An aspartate on a short loop between two helices sat at the centre of this site on the MazG nucleotide pyrophosphohydrolase family protein from Rhizobiaceae. Against it, an antibody Fv was varied candidate by candidate, each built from and compared with the reference, the best design so far. Every structure and outcome reflects how a predictive model saw the interface, and none was measured in a laboratory.

Target: MSTISLRDLAAPECEALLEKLALTLERNADWAATEGDDELEALMRVVGSGILSVAHDLAAADIFLVEDVAARAVSLITTFHVKYPHYPIGPNLH

Starting Fv: VH: EVQLVQSGAEVKKPGESLKISCKGSGYSLIRSSIGWVRQMPGKGLEWMGIINPYFSFQRYSPSFQGQVTISADKSITTAYLQWSSLKASDTAMYYCARLLRNREEVKGHWGQGTLVTVSS VL: DIVMTQTPLSSPVTLGQPASISCRSSQSLVTKKGKTYLYWLQQRPGQPPRLLIYEASKRYSGVPDRFSGSGAGTDFTLKISRVEAEDVGVYYCMQGMELPLTFGGGTKVEIK

Here is the predicted structure of the unmutated complex.
């Protein structure tokens, strides 16, 4: 993933990637809720649902915007895994 | 039909504030960020920054960080460039332009320009 | 920041003769998949800039075929095969690889 630029993806591939990131955030938010981590749950859920609601239009947006949104999602996923390292890594990791 | 229509020319004095606008039509705001470009008299083009208000996305060129404010009102598809205290060195032509992901239409849409003249 | 160096600064050309403009970037503008983020703009006197070439070599809609772009990596060229009166203006290269977007210093094409 880190070796392939989002700007090289066609819009449907970019949309699928954004959806996978968003769904990973939603699943991790469910886990954070089971840990009682309300702050991280709320943040991941807001970002995940936000991306899902506009994934189609976002995938067609300018490359700098798309890369910024994706980087924010990845940062949250990374934060979650550092805090809960025993939780399985999402399906889109290599 | 994509159009970017900028506000009219301005003649100002040093120390005054100013807000100029770039109104877009014929495209989805979500899909396009708006960039601002300065052209000083007889000089080349300088990228100032970019905004997409739908995602709270905003970036400034380091040369312009803290010197201007770029903002937008998504309800009327309008981007703004603003100074709190103009200097004579702010005299220039200012353009807005669309940034697109789609490789076929990158930088194909520019506003007509807004001439800002700052003099005593 | 990616520095764009453009030469010549001025290109006086006899009507109907070719013109050639060079642009060099301080960093590669090509992705691993081969996409090139190099653009050429034309600014006619008194007008806003307009896009001529994207991806180093692809003509934008409505651009005459006398305009051609070439190059890869860090070295790029814009050619006008036969300069016409309407081609008078300043030409800029621009990189779209990273923010801040940066431009070459411009090349003034004029009829001598």
């Amino acid at each position: 993933m880190s070796t392939i630029s989002l700007r090289d993806l066609a819009a449907p591939e970019c949309e699928a990637l954004l959806e996978k990131l968003a769904l990973t955030l939603e699943r991790n938010a469910d886990w954070a809720a089971t840990e009682g981590d309300d702050e991280l749950e709320a943040l991941m859920r807001v970002v995940g649902s936000g991306i899902l609601s506009v994934a189609h239009d976002l995938a067609a947006a300018d490359i700098f915007l798309v890369e910024d949104v994706a980087a924010r999602a990845v940062s949250l996923i990374t934060t979650f895994h550092v805090k809960y390292p025993h939780y399985p890594i999402g399906p889109n990791l290599h | 039909e994509v159009q970017l229509v900028q506000s009219g020319a301005e003649v100002k004095k040093p120390g005054e504030s100013l807000k100029i606008s770039c109104k877009g039509s014929g495209y989805s705001l979500i899909r396009s960020s708006i960039g601002w470009v300065r052209q000083m008299p007889g000089k080349g083009l300088e990228w100032m920054g970019i905004i997409n208000p739908y995602f709270s996305f905003q970036r400034y060129s380091p040369s312009f960080q803290g010197q201007v404010t770029i903002s937008a009102d998504k309800s009327i598809t309008t981007a703004y460039l603003q100074w709190s205290s103009l200097k004579a060195s702010d005299t220039a032509m200012y353009y807005c332009a669309r940034l697109l992901r789609n490789r076929e239409e990158v930088k194909g849409h520019w506003g007509q320009g807004t001439l800002v003249t700052v003099s005593s | 920041d990616i520095v764009m160096t453009q030469t010549p600064l001025s290109s006086p050309v006899t009507l109907g003769q070719p013109a050639s403009i060079s642009c060099r970037s301080s960093q590669s503008l090509v992705t691993k998949k081969g996409k090139t983020y190099l653009y050429w703009l034309q600014q006619r006197p008194g007008q806003p800039p307009r896009l001529l070439i994207y991806e180093a070599s692809k003509r934008y809609s409505g651009v005459p075929d006398r305009f051609s772009g070439s190059g890869a990596g860090t070295d790029f060229t814009l050619k006008i095969s036969r300069v016409e009166a309407e081609d008078v203006g300043v030409y800029y290269c621009m990189q779209g690889m990273e923010l801040p977007l940066t431009f070459g210093g411009g090349t003034k094409v004029e009829i001598k």

Numbering is sequential along each chain. Antibody residues carry VH or VL, and unmarked residues are the target's.

Initially, that aspartate, Asp62, hydrogen-bonded to VH Ser33. On either side, Asp57 and Asp68 formed salt bridges with VH Arg31 and VH Arg59. VH Phe55 and VH Phe57 covered a hydrophobic patch of Val54, Leu58, Phe64 and Leu65, while VL loops met Arg7 and Asp8.

The first candidate combined VH Tyr54→Asn and VH Arg101→Asn. The tyrosine had no stable contact, and the arginine lay against Ile63. The pair was predicted to be neutral, leaving the reference unchanged. VH Asn54 found no partner and VH Asn101 only grazed Asp62 and Ile63, suggesting that the arginine's packing had contributed little.

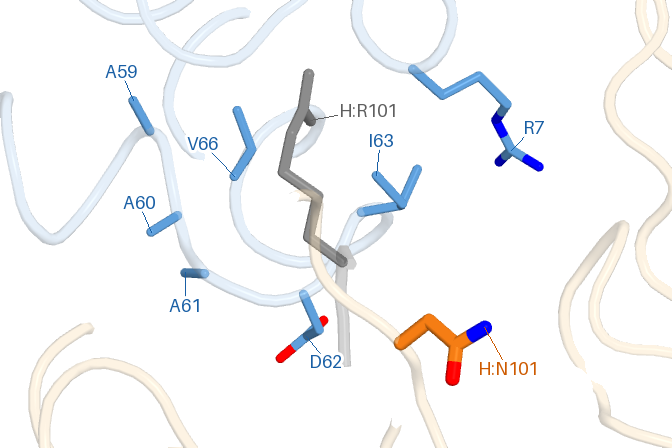
VH Arg101→Asn near Asp62 and Ile63, with the old side chain gray, the new one orange and target residues blue. Only one of the repeated predictions is pictured each time, with dashes for its possible hydrogen bonds; the text goes by what most predictions agree on, which may be fewer bonds.

Next came VH Arg31→His, VH Asn52→Ser and VL Tyr37→Ile. The arginine had engaged Asp57, Ala60 and the Asp62 backbone, the asparagine Leu65, and the tyrosine Arg7 and Ile63. This candidate ranked worse and could not be placed reliably. Histidine, shorter and mostly uncharged, would probably lose the salt bridge, although any of the replacements could have contributed.

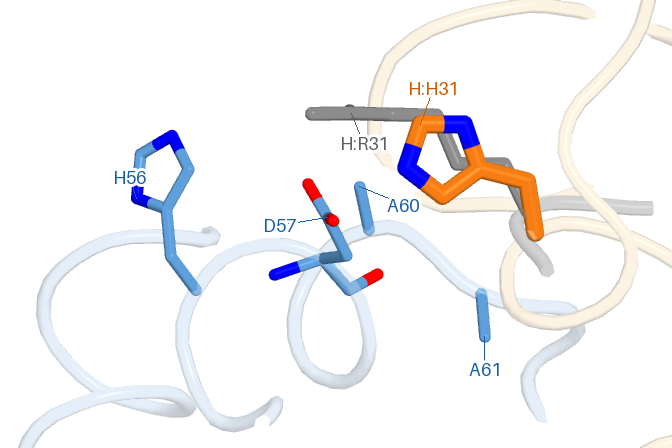
VH Arg31→His beside His56, Asp57, Ala60 and Ala61.

VH Tyr54→Met and VH Leu99→Lys altered residues without lasting contacts, while the accompanying VL Leu99→Tyr altered one resting on Phe64. Predicted binding was far weaker, and no dependable pose emerged. Crowding at Phe64 or a poorly accommodated lysine charge were possible causes.

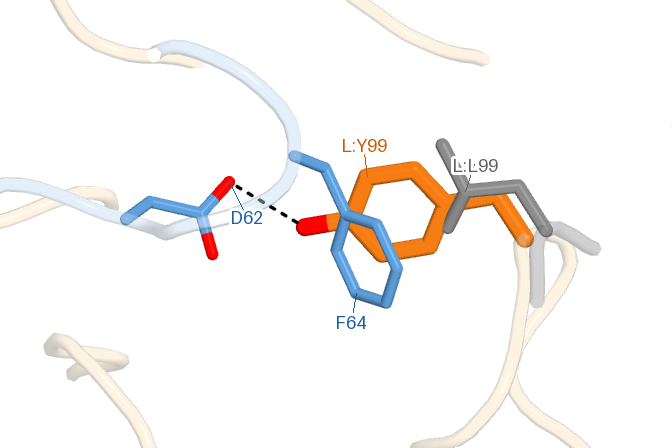
VL Leu99→Tyr with Asp62 and Phe64.

In VH Ser28→Asn, VH Gln58→Ile and VH Arg103→Pro, only the outgoing arginine had reached the target, brushing Arg7. The set was predicted to improve binding and became the reference. VH Asn28 packed against Asp57 and hydrogen-bonded to it, while the isoleucine and proline made no consistent contact. Nearby, VH Ile30 gained Val54 and VH Phe55 gained Val69, though VH Ser33 lost its backbone bond to Asp62. Asparagine's longer reach may have helped, as may a loop stiffened by proline.

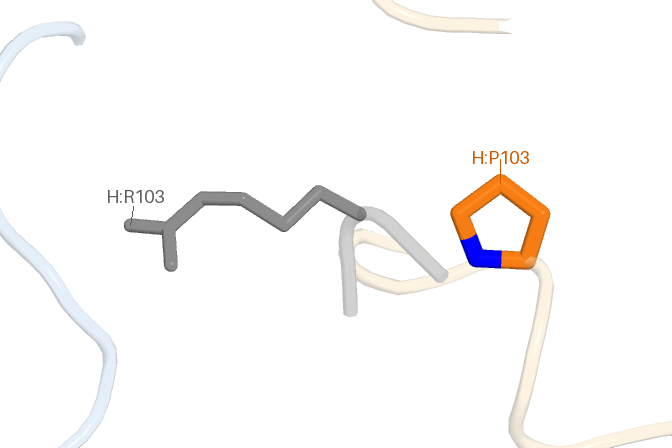
VH Arg103→Pro, with the old binder laid onto the new pose and no target residue close enough to draw.

The following candidate carried VH Leu29→Lys, VH Leu99→Ile and VH Arg101→Ile. In the updated reference, VH Leu29 had no partner, VH Leu99 touched Asp62 and Phe64, and VH Arg101 met Cys14 and the backbones of Ala59 and Ala61. It ranked about level and was not kept. VH Ile101 bonded through its backbone to Asp62 and Ile63 and leaned on Phe64, but VH Ile99 only skimmed Asp62 and VL Thr31 lost its packing against Asp8. Gains and losses may have cancelled.

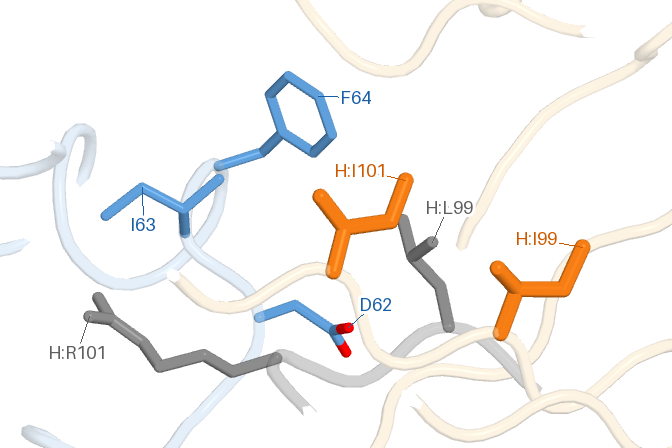
VH Arg101→Ile and VH Leu99→Ile near Asp62, Ile63 and Phe64, with the old binder laid onto the new pose.

VH Arg31→Tyr, VH Asn52→Gly and VL Glu98→Met exchanged, respectively, the salt-bridge partner of Asp57, a neighbour of Leu65 and a residue faintly touching Phe64. Together they were predicted to destabilize the complex severely. The pose was uncertain, but lost charge pairing and a gap beside Leu65 were plausible reasons.

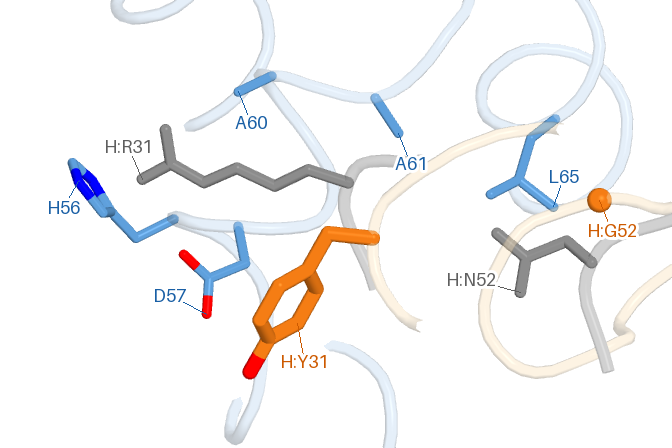
VH Arg31→Tyr and VH Asn52→Gly, laid onto the earlier pose near Asp57 and Leu65.

VH Leu99→Ile and VH Arg101→Ile then returned alongside VH Gly108→Leu. The outgoing leucine had touched Asp62 and Phe64, the arginine Cys14, Ala59 and Ala61, and the glycine nothing consistently. Predicted binding was stronger, making this the reference. The backbone of VH Ile101 again bonded to Asp62 and Ile63, and VH Leu100 settled against Ala61 and Asp62, while VH Ser33 lost its hydrogen bond. Isoleucine favors extended backbones, which might suit such pairing. Yet both isoleucines had appeared in a neutral candidate, and VH Leu108 stayed off the target, so contacts did not explain the difference.

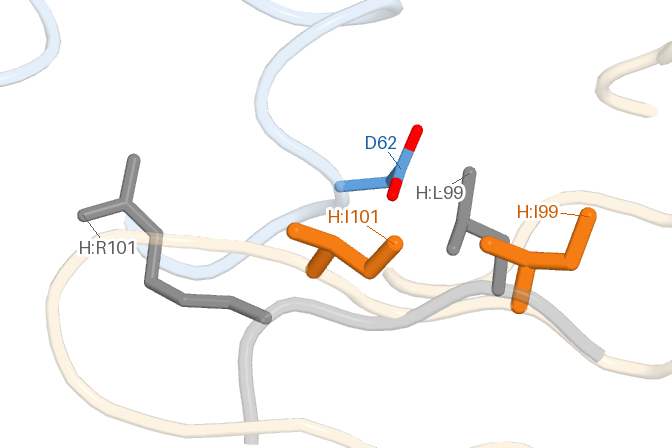
VH Arg101→Ile and VH Leu99→Ile beside Asp62, with the old binder laid onto the new pose.

Another candidate joined VH Asn52→Tyr, VH Phe55→Met and VL Tyr37→Trp. The asparagine had touched Leu65, the phenylalanine Val54, Leu58, Leu65 and Val69, and the tyrosine Arg7. It ranked far worse. Although VH Tyr52 added a hydrogen bond to Asp62 and VL Trp37 reached Ile63, VH Met55 retained only Leu65, and VH Phe57 lost Phe64. A flexible methionine probably could not cover the patch as the broad ring had.

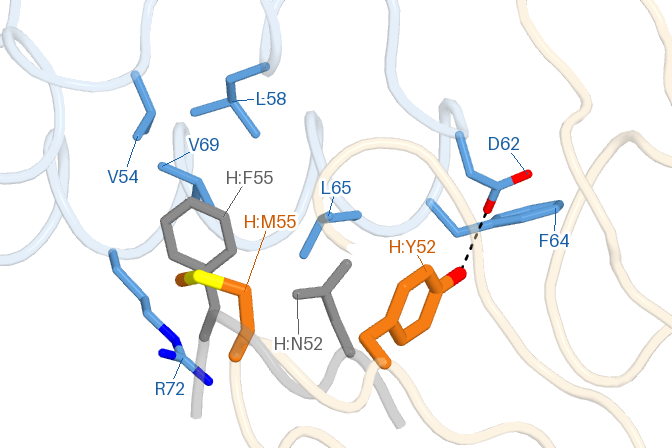
VH Phe55→Met and VH Asn52→Tyr among Val54, Leu58, Asp62, Leu65 and Val69.

VH Ser33→Asn and VL Leu101→Phe enlarged a serine lightly touching Asp62 and Leu65 and a leucine lying against Phe64. The prediction was strongly deleterious. No trustworthy pose resulted, perhaps because one or both positions lacked room.

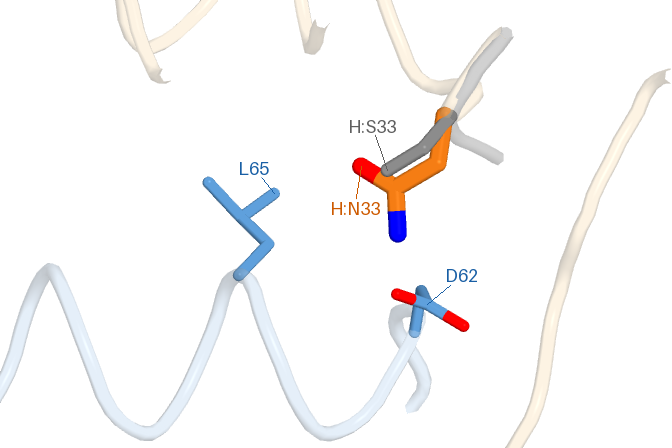
VH Ser33→Asn, laid onto the earlier pose beside Asp62 and Leu65.

VH Tyr54→Asn reappeared with VH Phe57→Met and VH Leu100→Gly. The tyrosine had grazed Val54, the phenylalanine had covered Phe64, Leu65 and Asp68, and the leucine had met Ala61 and Asp62. The combination was predicted to impair binding greatly, and its placement was unresolved. Since VH Asn54 had been tolerated earlier, suspicion fell on the missing phenylalanine ring or a loop loosened by glycine.

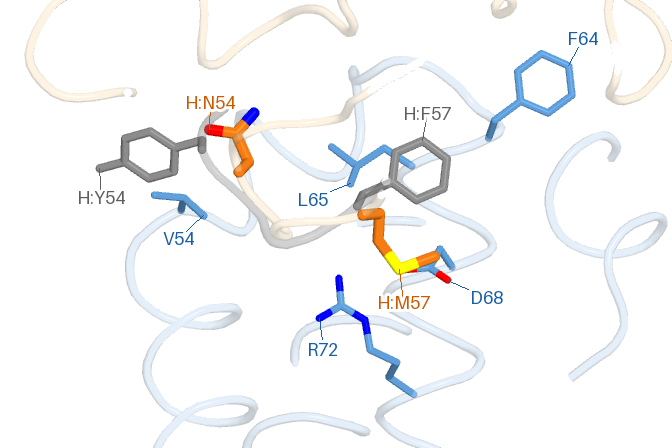
VH Phe57→Met and VH Tyr54→Asn, laid onto the earlier pose near Val54, Phe64, Leu65 and Asp68.

VH Asn28→Ser reverted a hydrogen-bond partner of Asp57, while VH Leu100→Asn changed the residue against Ala61 and Asp62. Predicted binding was essentially unchanged, and the reference stood. The Asp57 bond disappeared, but VH Asn100 bonded to the Ala60 backbone as VH Asn102 let go of it, and VH Ile30 gained Leu58. Such compensation suggested that neither outgoing side chain was indispensable.

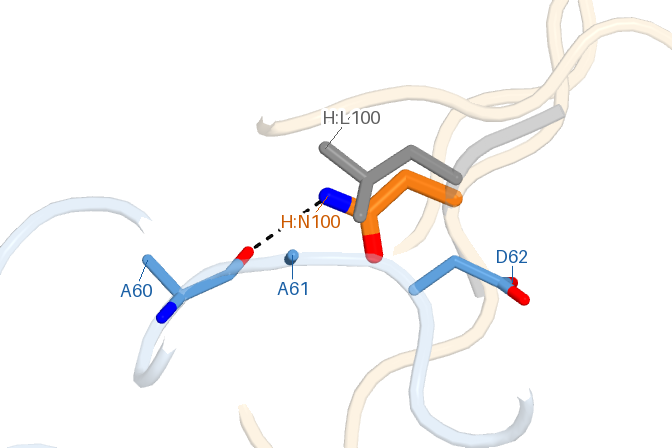
VH Leu100→Asn with Ala60, Ala61 and Asp62.

VH Arg31→Asn, VH Glu105→Asp and VL Met97→Asp followed. The arginine had spanned Asp57 and Ala60 through Asp62, the glutamate had brushed Ala60, and the methionine's backbone had bonded to Arg7. Much weaker binding was predicted. VH Asn31 kept only Ala61, and although VL Asp97 formed a salt bridge with Arg7, VL Gly96 lost its bond there. The new charge pair apparently could not repay the losses around Asp57.

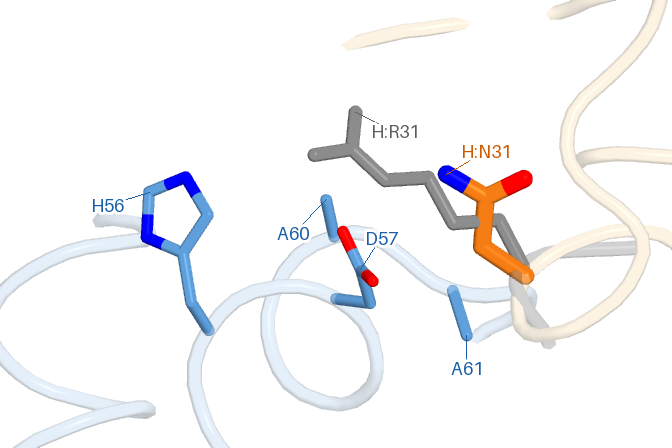
VH Arg31→Asn near His56, Asp57, Ala60 and Ala61.

With VH Ser56→Leu and VL Leu99→Met, the old residues had skimmed Arg72 and rested on Phe64, respectively. The candidate ranked worse. VL Met99 still met Phe64, and VH Leu56 found no partner. VH Arg59 gained a salt bridge with Glu67, while VH Phe57 traded Phe64 for Val69. That shift, or an exposed leucine, may have been the cost.

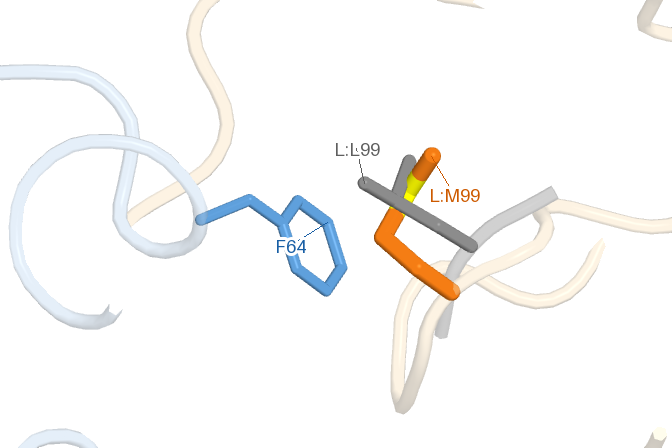
VL Leu99→Met beside Phe64.

A further candidate held VH Arg31→Leu, VH Asn52→Gln and VL Gly96→Leu, at positions that had paired with Asp57, touched Leu65 and bonded to Arg7, respectively. It was predicted to be highly deleterious and yielded no reliable pose. Leucine cannot form a salt bridge, and added bulk at the other positions may have compounded the loss.

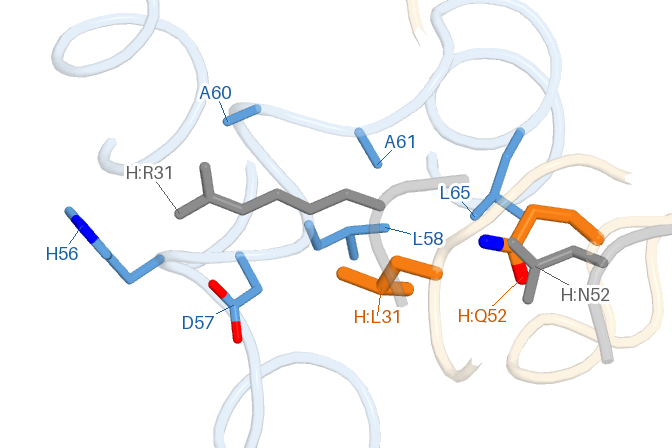
VH Arg31→Leu and VH Asn52→Gln, laid onto the earlier pose near Asp57, Ala60 and Leu65.

VH Leu29→Lys and VL Lys35→Asn both replaced residues lacking persistent target contacts. They were predicted to stabilize the complex and were carried forward. VH Lys29 remained off the target and VL Asn35 only grazed Arg7, so contacts offered little explanation. Removing a positive charge near Arg7 might have eased repulsion, but neither replacement was tested alone.

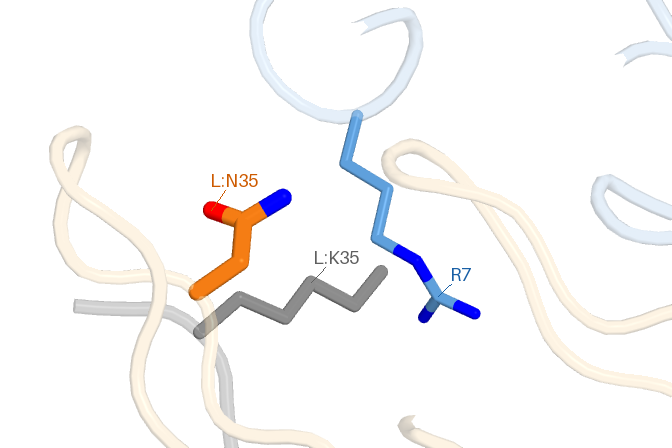
VL Lys35→Asn beside Arg7.

That candidate was the best overall, ranking far better than the start, with a confidently predicted interface. It retained VH Ser28→Asn, VH Leu29→Lys, VH Gln58→Ile, VH Leu99→Ile, VH Arg101→Ile, VH Arg103→Pro, VH Gly108→Leu and VL Lys35→Asn.

Final Fv: VH: EVQLVQSGAEVKKPGESLKISCKGSGYNKIRSSIGWVRQMPGKGLEWMGIINPYFSFIRYSPSFQGQVTISADKSITTAYLQWSSLKASDTAMYYCARILINPEEVKLHWGQGTLVTVSS VL: DIVMTQTPLSSPVTLGQPASISCRSSQSLVTKKGNTYLYWLQQRPGQPPRLLIYEASKRYSGVPDRFSGSGAGTDFTLKISRVEAEDVGVYYCMQGMELPLTFGGGTKVEIK

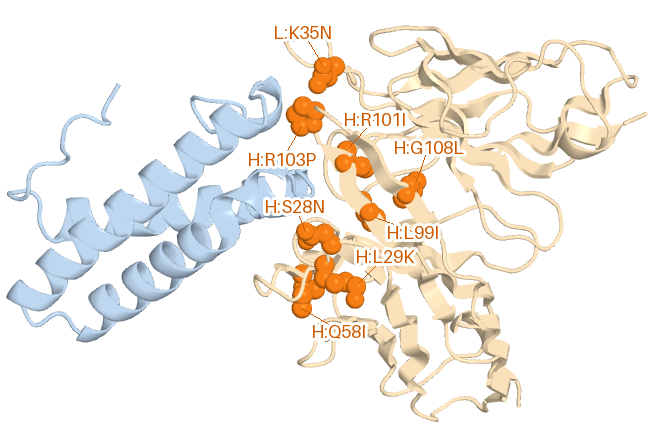
The final complex, with the target pale blue, the binder pale orange and side chains differing from the start as orange spheres.

The predictions favored a binder that covered the hydrophobic patch with aromatic rings, VH Phe55 and VH Phe57, and met the flanking Asp57 and Asp68 with long cationic side chains, VH Arg31 and the never-varied VH Arg59. The best design also kept VL Leu99 and VL Leu101 against Phe64, hydrogen-bonded to the Ala60–Ile63 stretch through VH Asn102 and the backbone of VH Ile101, and held Arg7 with VL Tyr37 and the backbones of VL Gly96 and VL Met97.

They disfavored candidates that gave up VH Arg31, swapped either phenylalanine for methionine, replaced VH Asn52, VL Tyr37 or the leucines at Phe64, or enlarged VH Ser33 or VL Gly96, though these replacements always came in groups. Extra hydrogen bonds or salt bridges did not rescue a disturbed core. The predicted gains came from preserving it while adjusting VH CDR3 and the periphery.